# Reading the interface between a nanobody and an ASCH domain protein

A methionine sits in a helix of our target, an ASCH domain-containing protein from Schleiferilactobacillus, with a lysine next door. Nearby loops carry tyrosines, and a strand supplies an arginine. What should a nanobody offer such a surface?

The target: MQEWQLHLYQDQFDLLKAGTKTVEIRLRNSDIDKVQPMDIIHFVPAPEDGKHEVAAVVTDINTFDTFEQGLRHFPPTAVGSPAGTSVADMVQAMYKIYTPEQEAMKGVVFFTVNRIMSN

The starting nanobody: QVQLVETGGGLVQPGGSLKLSCAASGSISSFDVIGWYRQAPGKQRELVATMDSDGTITSEDSVKGRFTISRDNAKNTVYLQMNSLKPEDTAVYYCNALDMKNGDRGYWGQGTQVTVSS

Computed backbone of the complex, before any changes:
Amino acid sequence: MQEWQLHLYQDQFDLLKAGTKTVEIRLRNSDIDKVQPMDIIHFVPAPEDGKHEVAAVVTDINTFDTFEQGLRHFPPTAVGSPAGTSVADMVQAMYKIYTPEQEAMKGVVFFTVNRIMSN
Amino acid sequence: QVQLVETGGGLVQPGGSLKLSCAASGSISSFDVIGWYRQAPGKQRELVATMDSDGTITSEDSVKGRFTISRDNAKNTVYLQMNSLKPEDTAVYYCNALDMKNGDRGYWGQGTQVTVSS
């Protein structure tokens, strides 16, 4: 069991904290590929405020060649998008962060997580 | 906001070498992914080489063994060493960096021209 830290934009952090977002999407890379089921991810806001985090257990890991393929697999709210958001719009939002060339070279990963409630 | 500026392009003979530099206006130590892209006239942009945060390098097949991406965090600079250059390497070369830790999206430089011609 390993522990990891991942940064989220504030709106995504808030959705994860609320429990409506349960799936985090990343570009694959050599570090991300080491994450395994039952590992713990400590999500923090980007930029860090040194005060807030949400720990979550990785319950499932799905890899895909493209964001589109993965986004068709989950409801929009699970990945942090409003209900009814089209796959095309979610793909466009991913390309504000990543490039299509990165997607093609590396592929993508979807982490399903369960937040750990803390008092 | 970090700015990226590429330098080191130019005209070179086939078989020659060039070293491209990508200078950042701020720290690069937090970059999650850095990469060199290229685009030839009339062609789609392609990713040539990337470096992950742990230093793992991935290169496009046509440049493997000839191009090496590297970084110098103290100088806030990313490099592309290009050896055994071929006419098909002629393109504008761009650096790109992703920095999720600081709440920024990917950054692009303006590009530097590499021309390989006899």

Every structure and outcome here is computed, so even a believable effect on binding remains unmeasured. Numbering runs sequentially along each chain, not by an antibody scheme. Mutations are always in the binder, and each mutant is compared with the reference, the best design so far.

## The CDR3 loop and the edge of CDR2

What does Met100Ile + Gly103Ser do to CDR3? Predicted affinity falls steeply. Met100 lies against target Tyr9, and Gly103 grazes target Tyr9, Ala46 and Pro47, but the mutant has no reliable pose. Branching at 100 or lost flexibility at 103 could be responsible.

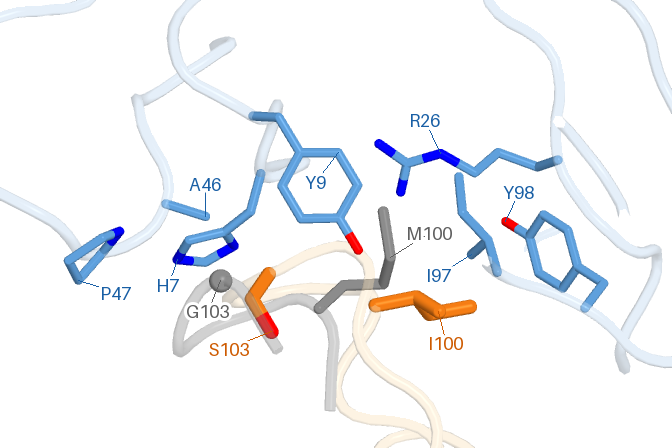
Met100Ile + Gly103Ser near target Tyr9, Ala46 and Pro47, with old side chains gray, new ones orange and target residues blue. Here and below, any dashes link polar atoms that lie close in one sampled model; a bond that most other predictions lack is treated as absent in the text.

How about Thr58Trp, in CDR2? Computed binding goes down sharply. The threonine rests on target Met105, while the tryptophan mutant cannot be placed with confidence. The large ring may be hard to accommodate among these particular neighbors.

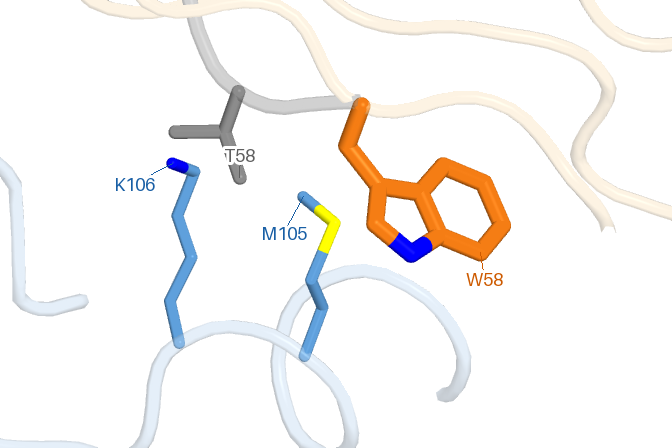
Thr58Trp beside target Met105 and Lys106.

What follows from Thr50Tyr + Asn102Asp + Arg105Asp, spanning both loops? The mutant is inferior by the score, and it docks differently. Position 50 leaves the fringe of target Met105 and Lys106 to pack on target Pro47. Asp102 pairs with target Lys106, while binder position 105 loses its contact with target Lys96. A new salt bridge in a different pose need not be a gain.

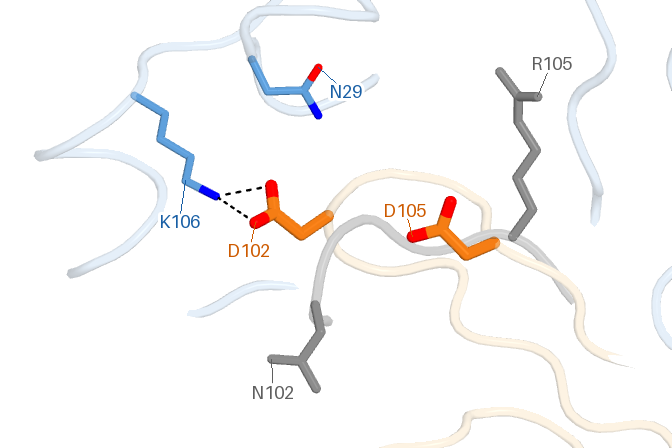
Asn102Asp + Arg105Asp in the new pose, with target Asn29 and Lys106.

Does one extra methylene matter in Asp104Glu? Predicted affinity rises. The aspartate offers only a backbone hydrogen bond to target Tyr9. Glutamate keeps it, forms a salt bridge with target Arg26, hydrogen-bonds to target Tyr98, and packs against both of these and target Ile97. The longer reach apparently outweighs coming close to the target's negative Glu24. This mutant becomes the reference.

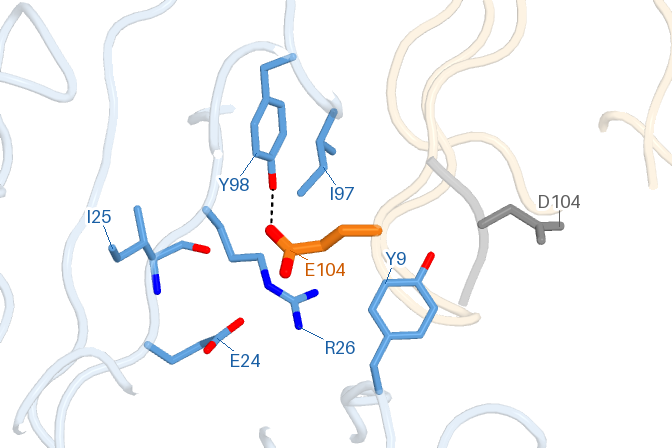
Asp104Glu among target Tyr9, Glu24, Arg26, Ile97 and Tyr98.

And Lys101Tyr + Asn102Gly + Glu104Asp? This one is predicted to bind far more weakly, with no dependable pose. In the reference, Lys101 makes a backbone hydrogen bond to target His7, and Asn102 hardly meets the target. Shortening Glu104 presumably forfeits its reach to target Arg26, though the other mutations may contribute.

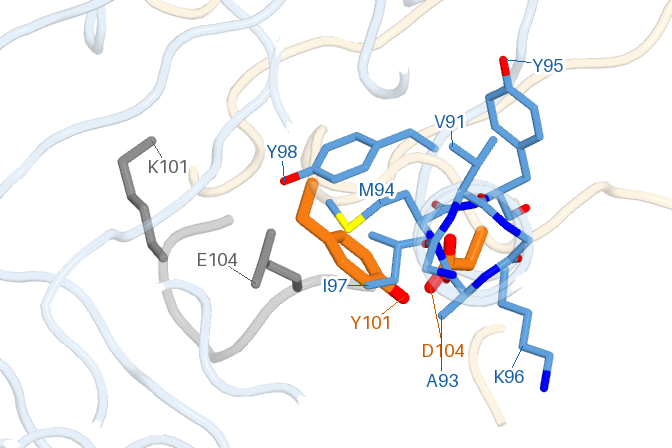
Lys101Tyr + Glu104Asp laid onto the reference pose, with target residues Met90 through Tyr98.

## The tip of CDR2

What happens with Ser53His? Computed binding goes down. Serine hydrogen-bonds to target Asp31, whereas histidine, in a changed pose, packs against and hydrogen-bonds to target Tyr9. The small hydroxyl seems better suited to the original arrangement.

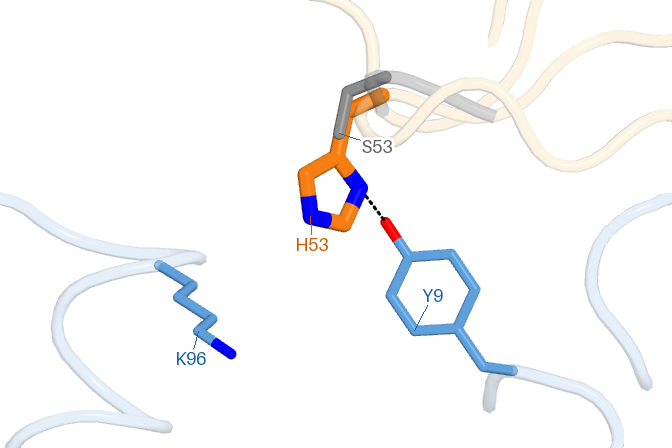
Ser53His in the new pose, with target Tyr9 and Lys96.

Where does Ser53Gly + Asp54Glu lead? To a large fall in predicted affinity. The hydrogen bonds from Ser53 to target Asp31 and from Asp54 to target Ser30 both vanish. The binder shifts, and neither new residue finds a lasting partner, suggesting that this short polar pair helps position the loop.

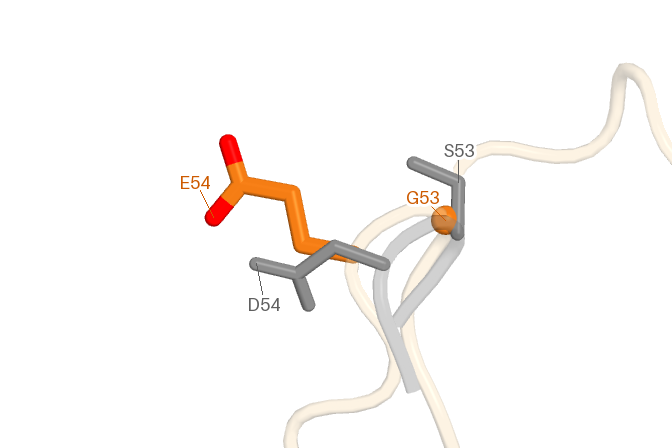
Ser53Gly + Asp54Glu in the new pose, with no target residue near enough to draw.

## CDR1 and the length of CDR3

What do you expect from Asp32Glu + Gly106Thr? The pair is superior by the score. In CDR1, Asp32 sits near the like charge of target Asp31, while Glu32 instead hydrogen-bonds to target Asn29. Thr106, in CDR3, only brushes target Lys96 and Ile97, and binder Asp54 gains a salt bridge to target Lys34. Relief of repulsion is a plausible explanation, but neither mutation is tested alone. Both carry forward.

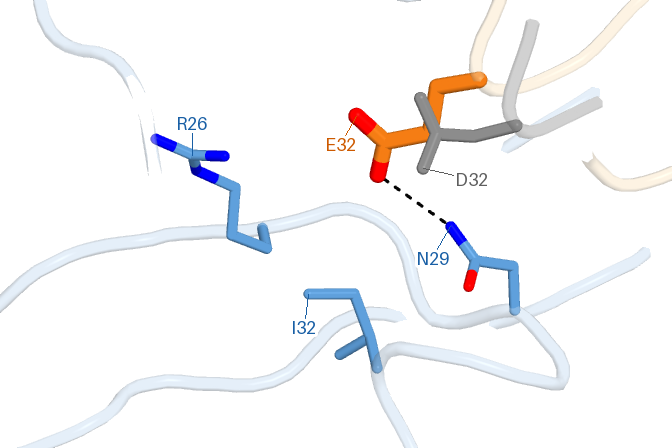
Asp32Glu with target Arg26, Asn29 and Ile32.

How does Asn96Gly + Asn102Asp fare? It is far inferior by the score, and no convincing pose emerges. Asn96 only skims target Thr99 and Gln102, and Asn102 only skims target Pro47, so these contacts do not explain the loss.

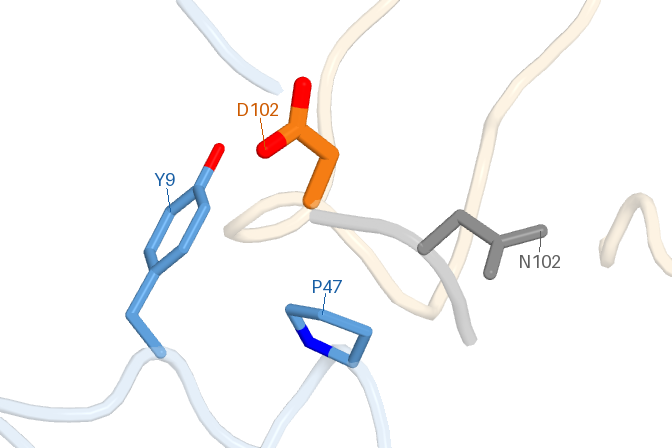
Asn102Asp laid onto the reference pose, near target Tyr9 and Pro47.

Now what of Lys101Asn + Gly103Thr + Glu104Gly? The mutant is predicted to bind more weakly. Asn101 goes beyond lysine's packing on target His7, bonding to it through the backbone and reaching target Leu6 and Arg26. Thr103 stays marginal, and Gly104 makes a backbone hydrogen bond to target Tyr9. Glu104 hardly touches the target in this reference's model, so we cannot simply blame its removal. Elsewhere, binder Asp54 loses its salt bridge to target Lys34.

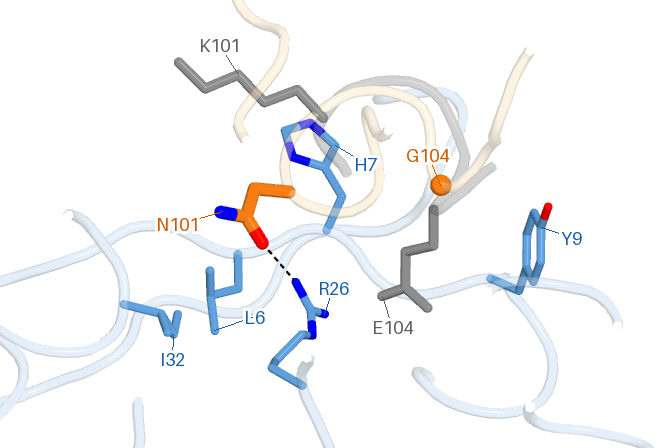
Lys101Asn + Glu104Gly with target Leu6, His7, Tyr9 and Arg26.

## Facing the target's helix

What does Thr58Asn bring? Predicted affinity is essentially unchanged. Asparagine keeps the packing on target Met105 and adds a hydrogen bond to target Lys106. Such a bond may merely replace one with water. The reference stays.

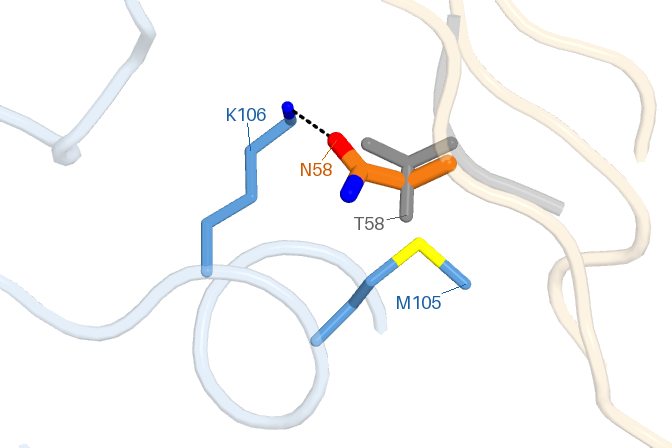
Thr58Asn beside target Met105 and Lys106.

And if we make Val33Phe + Thr56Arg + Thr58Tyr? Computed binding goes up. In CDR1, Val33 packs only on target Lys106, whereas Phe33 covers target Gln102, Met105 and Lys106. Tyr58 keeps the contact with target Met105, which binder Thr50 now joins, and binder Glu32 gains a salt bridge to target Lys106.

There are apparent costs: Arg56 gives up threonine's hydrogen bond to target Ser30 and approaches the positive target Lys106, while framework Arg45 loses its salt bridge to target Glu101. Broader packing on the helix probably compensates, although no single mutation can be credited. All three enter the reference.

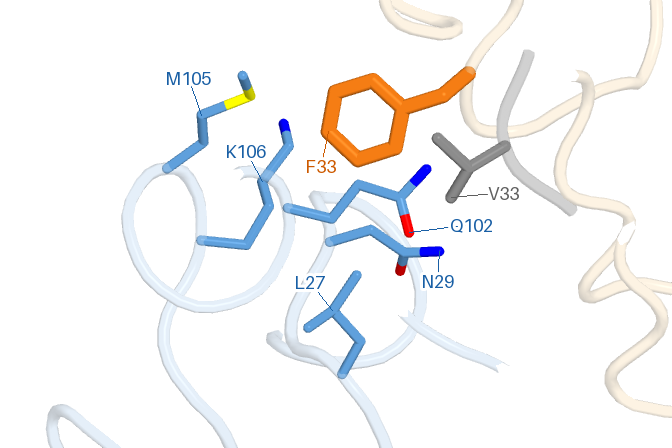
Val33Phe with target Gln102, Met105 and Lys106.

## Around the target's loops and strands

What becomes of Glu32Tyr + Leu98His + Gly103Leu? Predicted affinity falls a long way, and the pose is uncertain. Glu32 engages target Asn29 and Lys106, Leu98 packs on target Tyr98, and Gly103 lies lightly by target His7 and Tyr9. Removing a charge, making a hydrophobic contact polar and enlarging a glycine could each do harm.

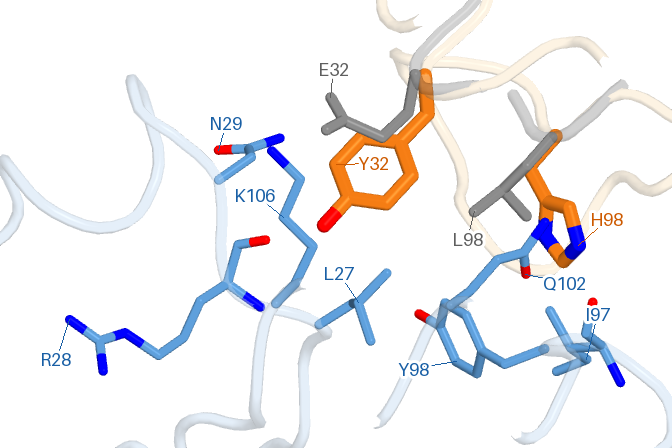
Glu32Tyr + Leu98His laid onto the reference pose, with target Asn29, Tyr98 and Lys106.

Is Asp54Asn a change the interface notices? Computed binding drops sharply. Aspartate hydrogen-bonds to target Ser30, but asparagine, nearly the same shape, holds no steady contact, and the binder sits differently. Since the earlier glutamate mutant also lost this bond, both charge and length may matter.

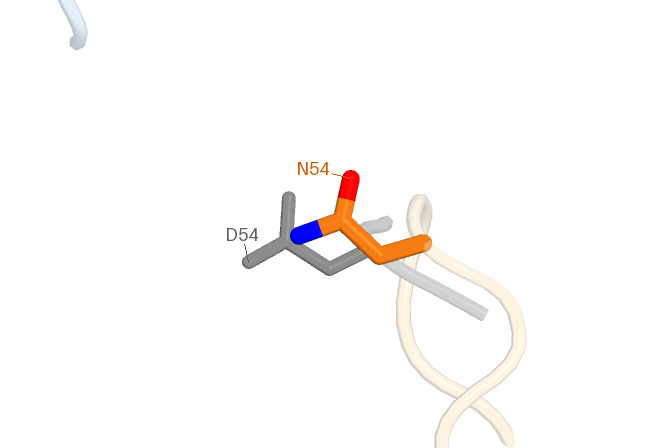
Asp54Asn in the new pose, with no target residue within drawing range.

What about Met100Arg? It is predicted to bind much more weakly. Methionine now packs on target Leu27, while arginine brings a positive charge near target Arg26. Binder Arg105 also loses its hydrogen bond to target Tyr9. Trading a hydrophobic contact for repulsion is the likely cost.

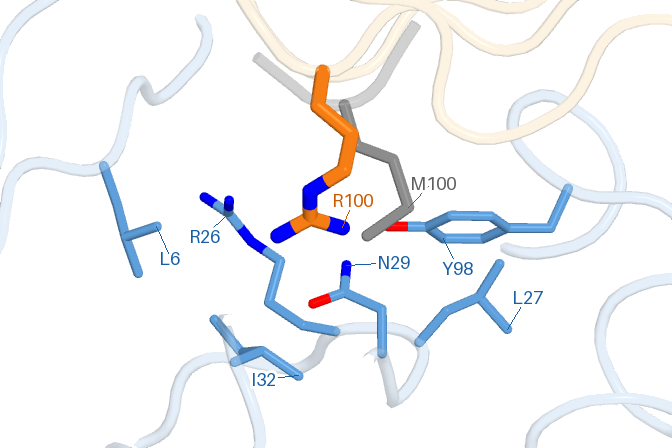
Met100Arg near target Arg26 and Leu27.

How does Glu32Asp + Phe33Thr + Lys101Arg compare? By the score it is greatly inferior, with no trustworthy pose. Shorter side chains may no longer reach target Asn29 and Lys106 from position 32, or cover the helix from 33. Lys101 bonds to target His7 through the backbone, which arginine could in principle retain, but its share is unknown.

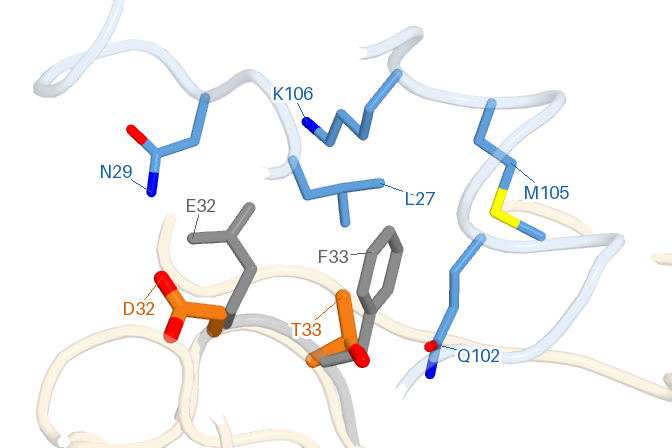
Glu32Asp + Phe33Thr laid onto the reference pose, with target Asn29, Gln102, Met105 and Lys106.

What is the effect of Arg105Gly? Predicted affinity falls. The binder's arginine hydrogen-bonds to target Tyr9, which glycine scarcely reaches. The lost bond, and perhaps a looser CDR3, would account for this.

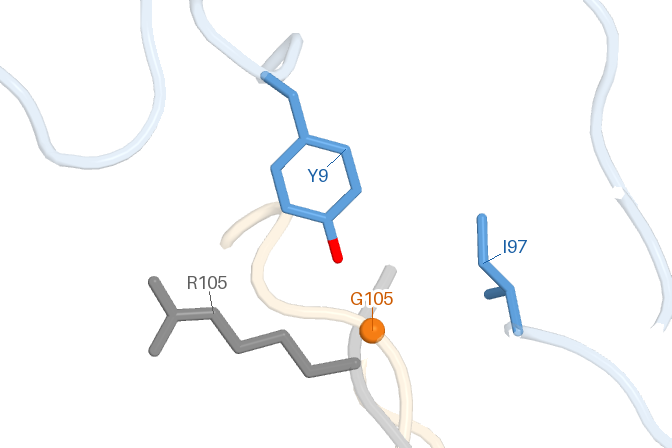
Arg105Gly near target Tyr9 and Ile97.

## The methionine and the tyrosine

What does Tyr58Trp do in this setting? Computed binding holds about level, and we keep tyrosine. Both rings pack on target Met105. Tryptophan at this position brought a large predicted loss in the starting design, so its effect evidently depends on the rest of the binder.

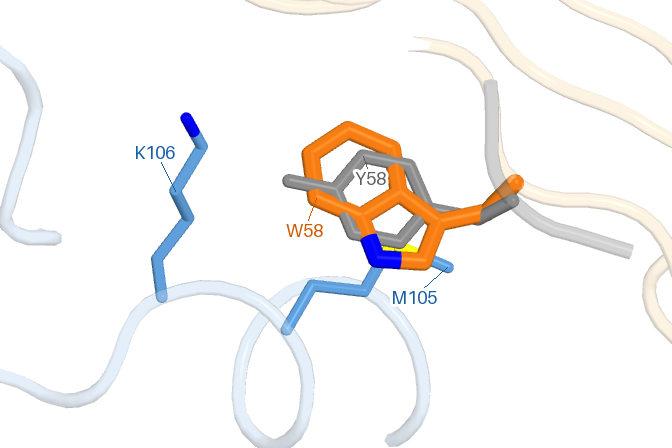
Tyr58Trp beside target Met105 and Lys106.

And Asp52Tyr + Leu98Ile? Predicted affinity falls heavily, and the model finds no secure pose. Asp52 forms a salt bridge with target Lys106 that tyrosine cannot make, and isoleucine may fit target Tyr98 less well than leucine does. We cannot separate the two effects.

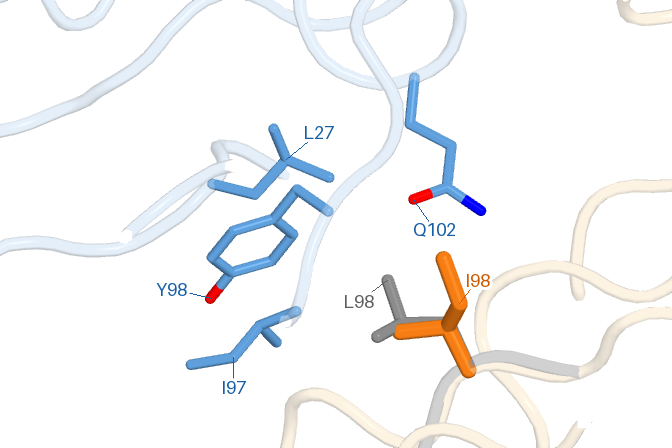
Leu98Ile laid onto the reference pose, with target Leu27, Ile97 and Tyr98.

## What this target wants

The best design carries Asp32Glu + Val33Phe + Thr56Arg + Thr58Tyr + Asp104Glu + Gly106Thr. It is predicted to bind far more tightly than the start, with a confidently modelled interface.

Its sequence: QVQLVETGGGLVQPGGSLKLSCAASGSISSFEFIGWYRQAPGKQRELVATMDSDGRIYSEDSVKGRFTISRDNAKNTVYLQMNSLKPEDTAVYYCNALDMKNGERTYWGQGTQVTVSS

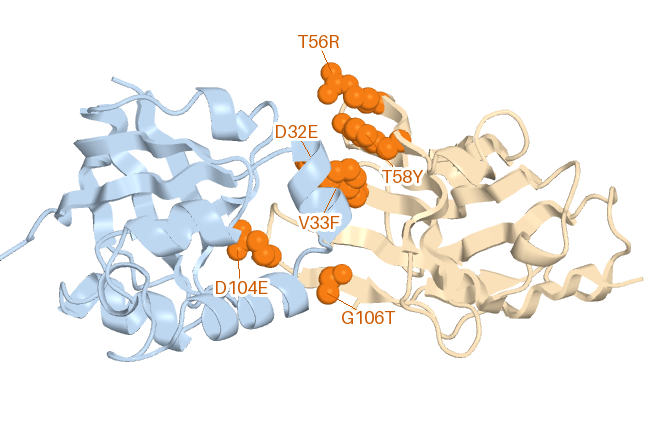
The final complex, with the target pale blue, the binder pale orange and side chains that differ from the start as orange spheres.

At the helix, the predictions favor covering target Met105 with binder Phe33 and a fairly tolerant position 58, and meeting target Lys106 with the acids Glu32 and Asp52. Framework Tyr37 and Trp108 rest on target Thr99 alongside.

In CDR3, they favor glutamate at 104, long enough to reach target Arg26, hydrophobic Leu98 and Met100 against target Tyr98 and Leu27, and Arg105 bonding to target Tyr9. At the CDR2 tip, they favor serine at 53 and aspartate at 54, the latter bonded to target Ser30. Single mutations support the choices at 53, 54, 100, 104 and 105, while those at 32, 33, 52 and 98 rest on combined changes.

The predictions argue against placing a positive charge at 100 beside target Arg26, neutralizing Asp54, shortening Glu104, or trading the established pose for a few new contacts.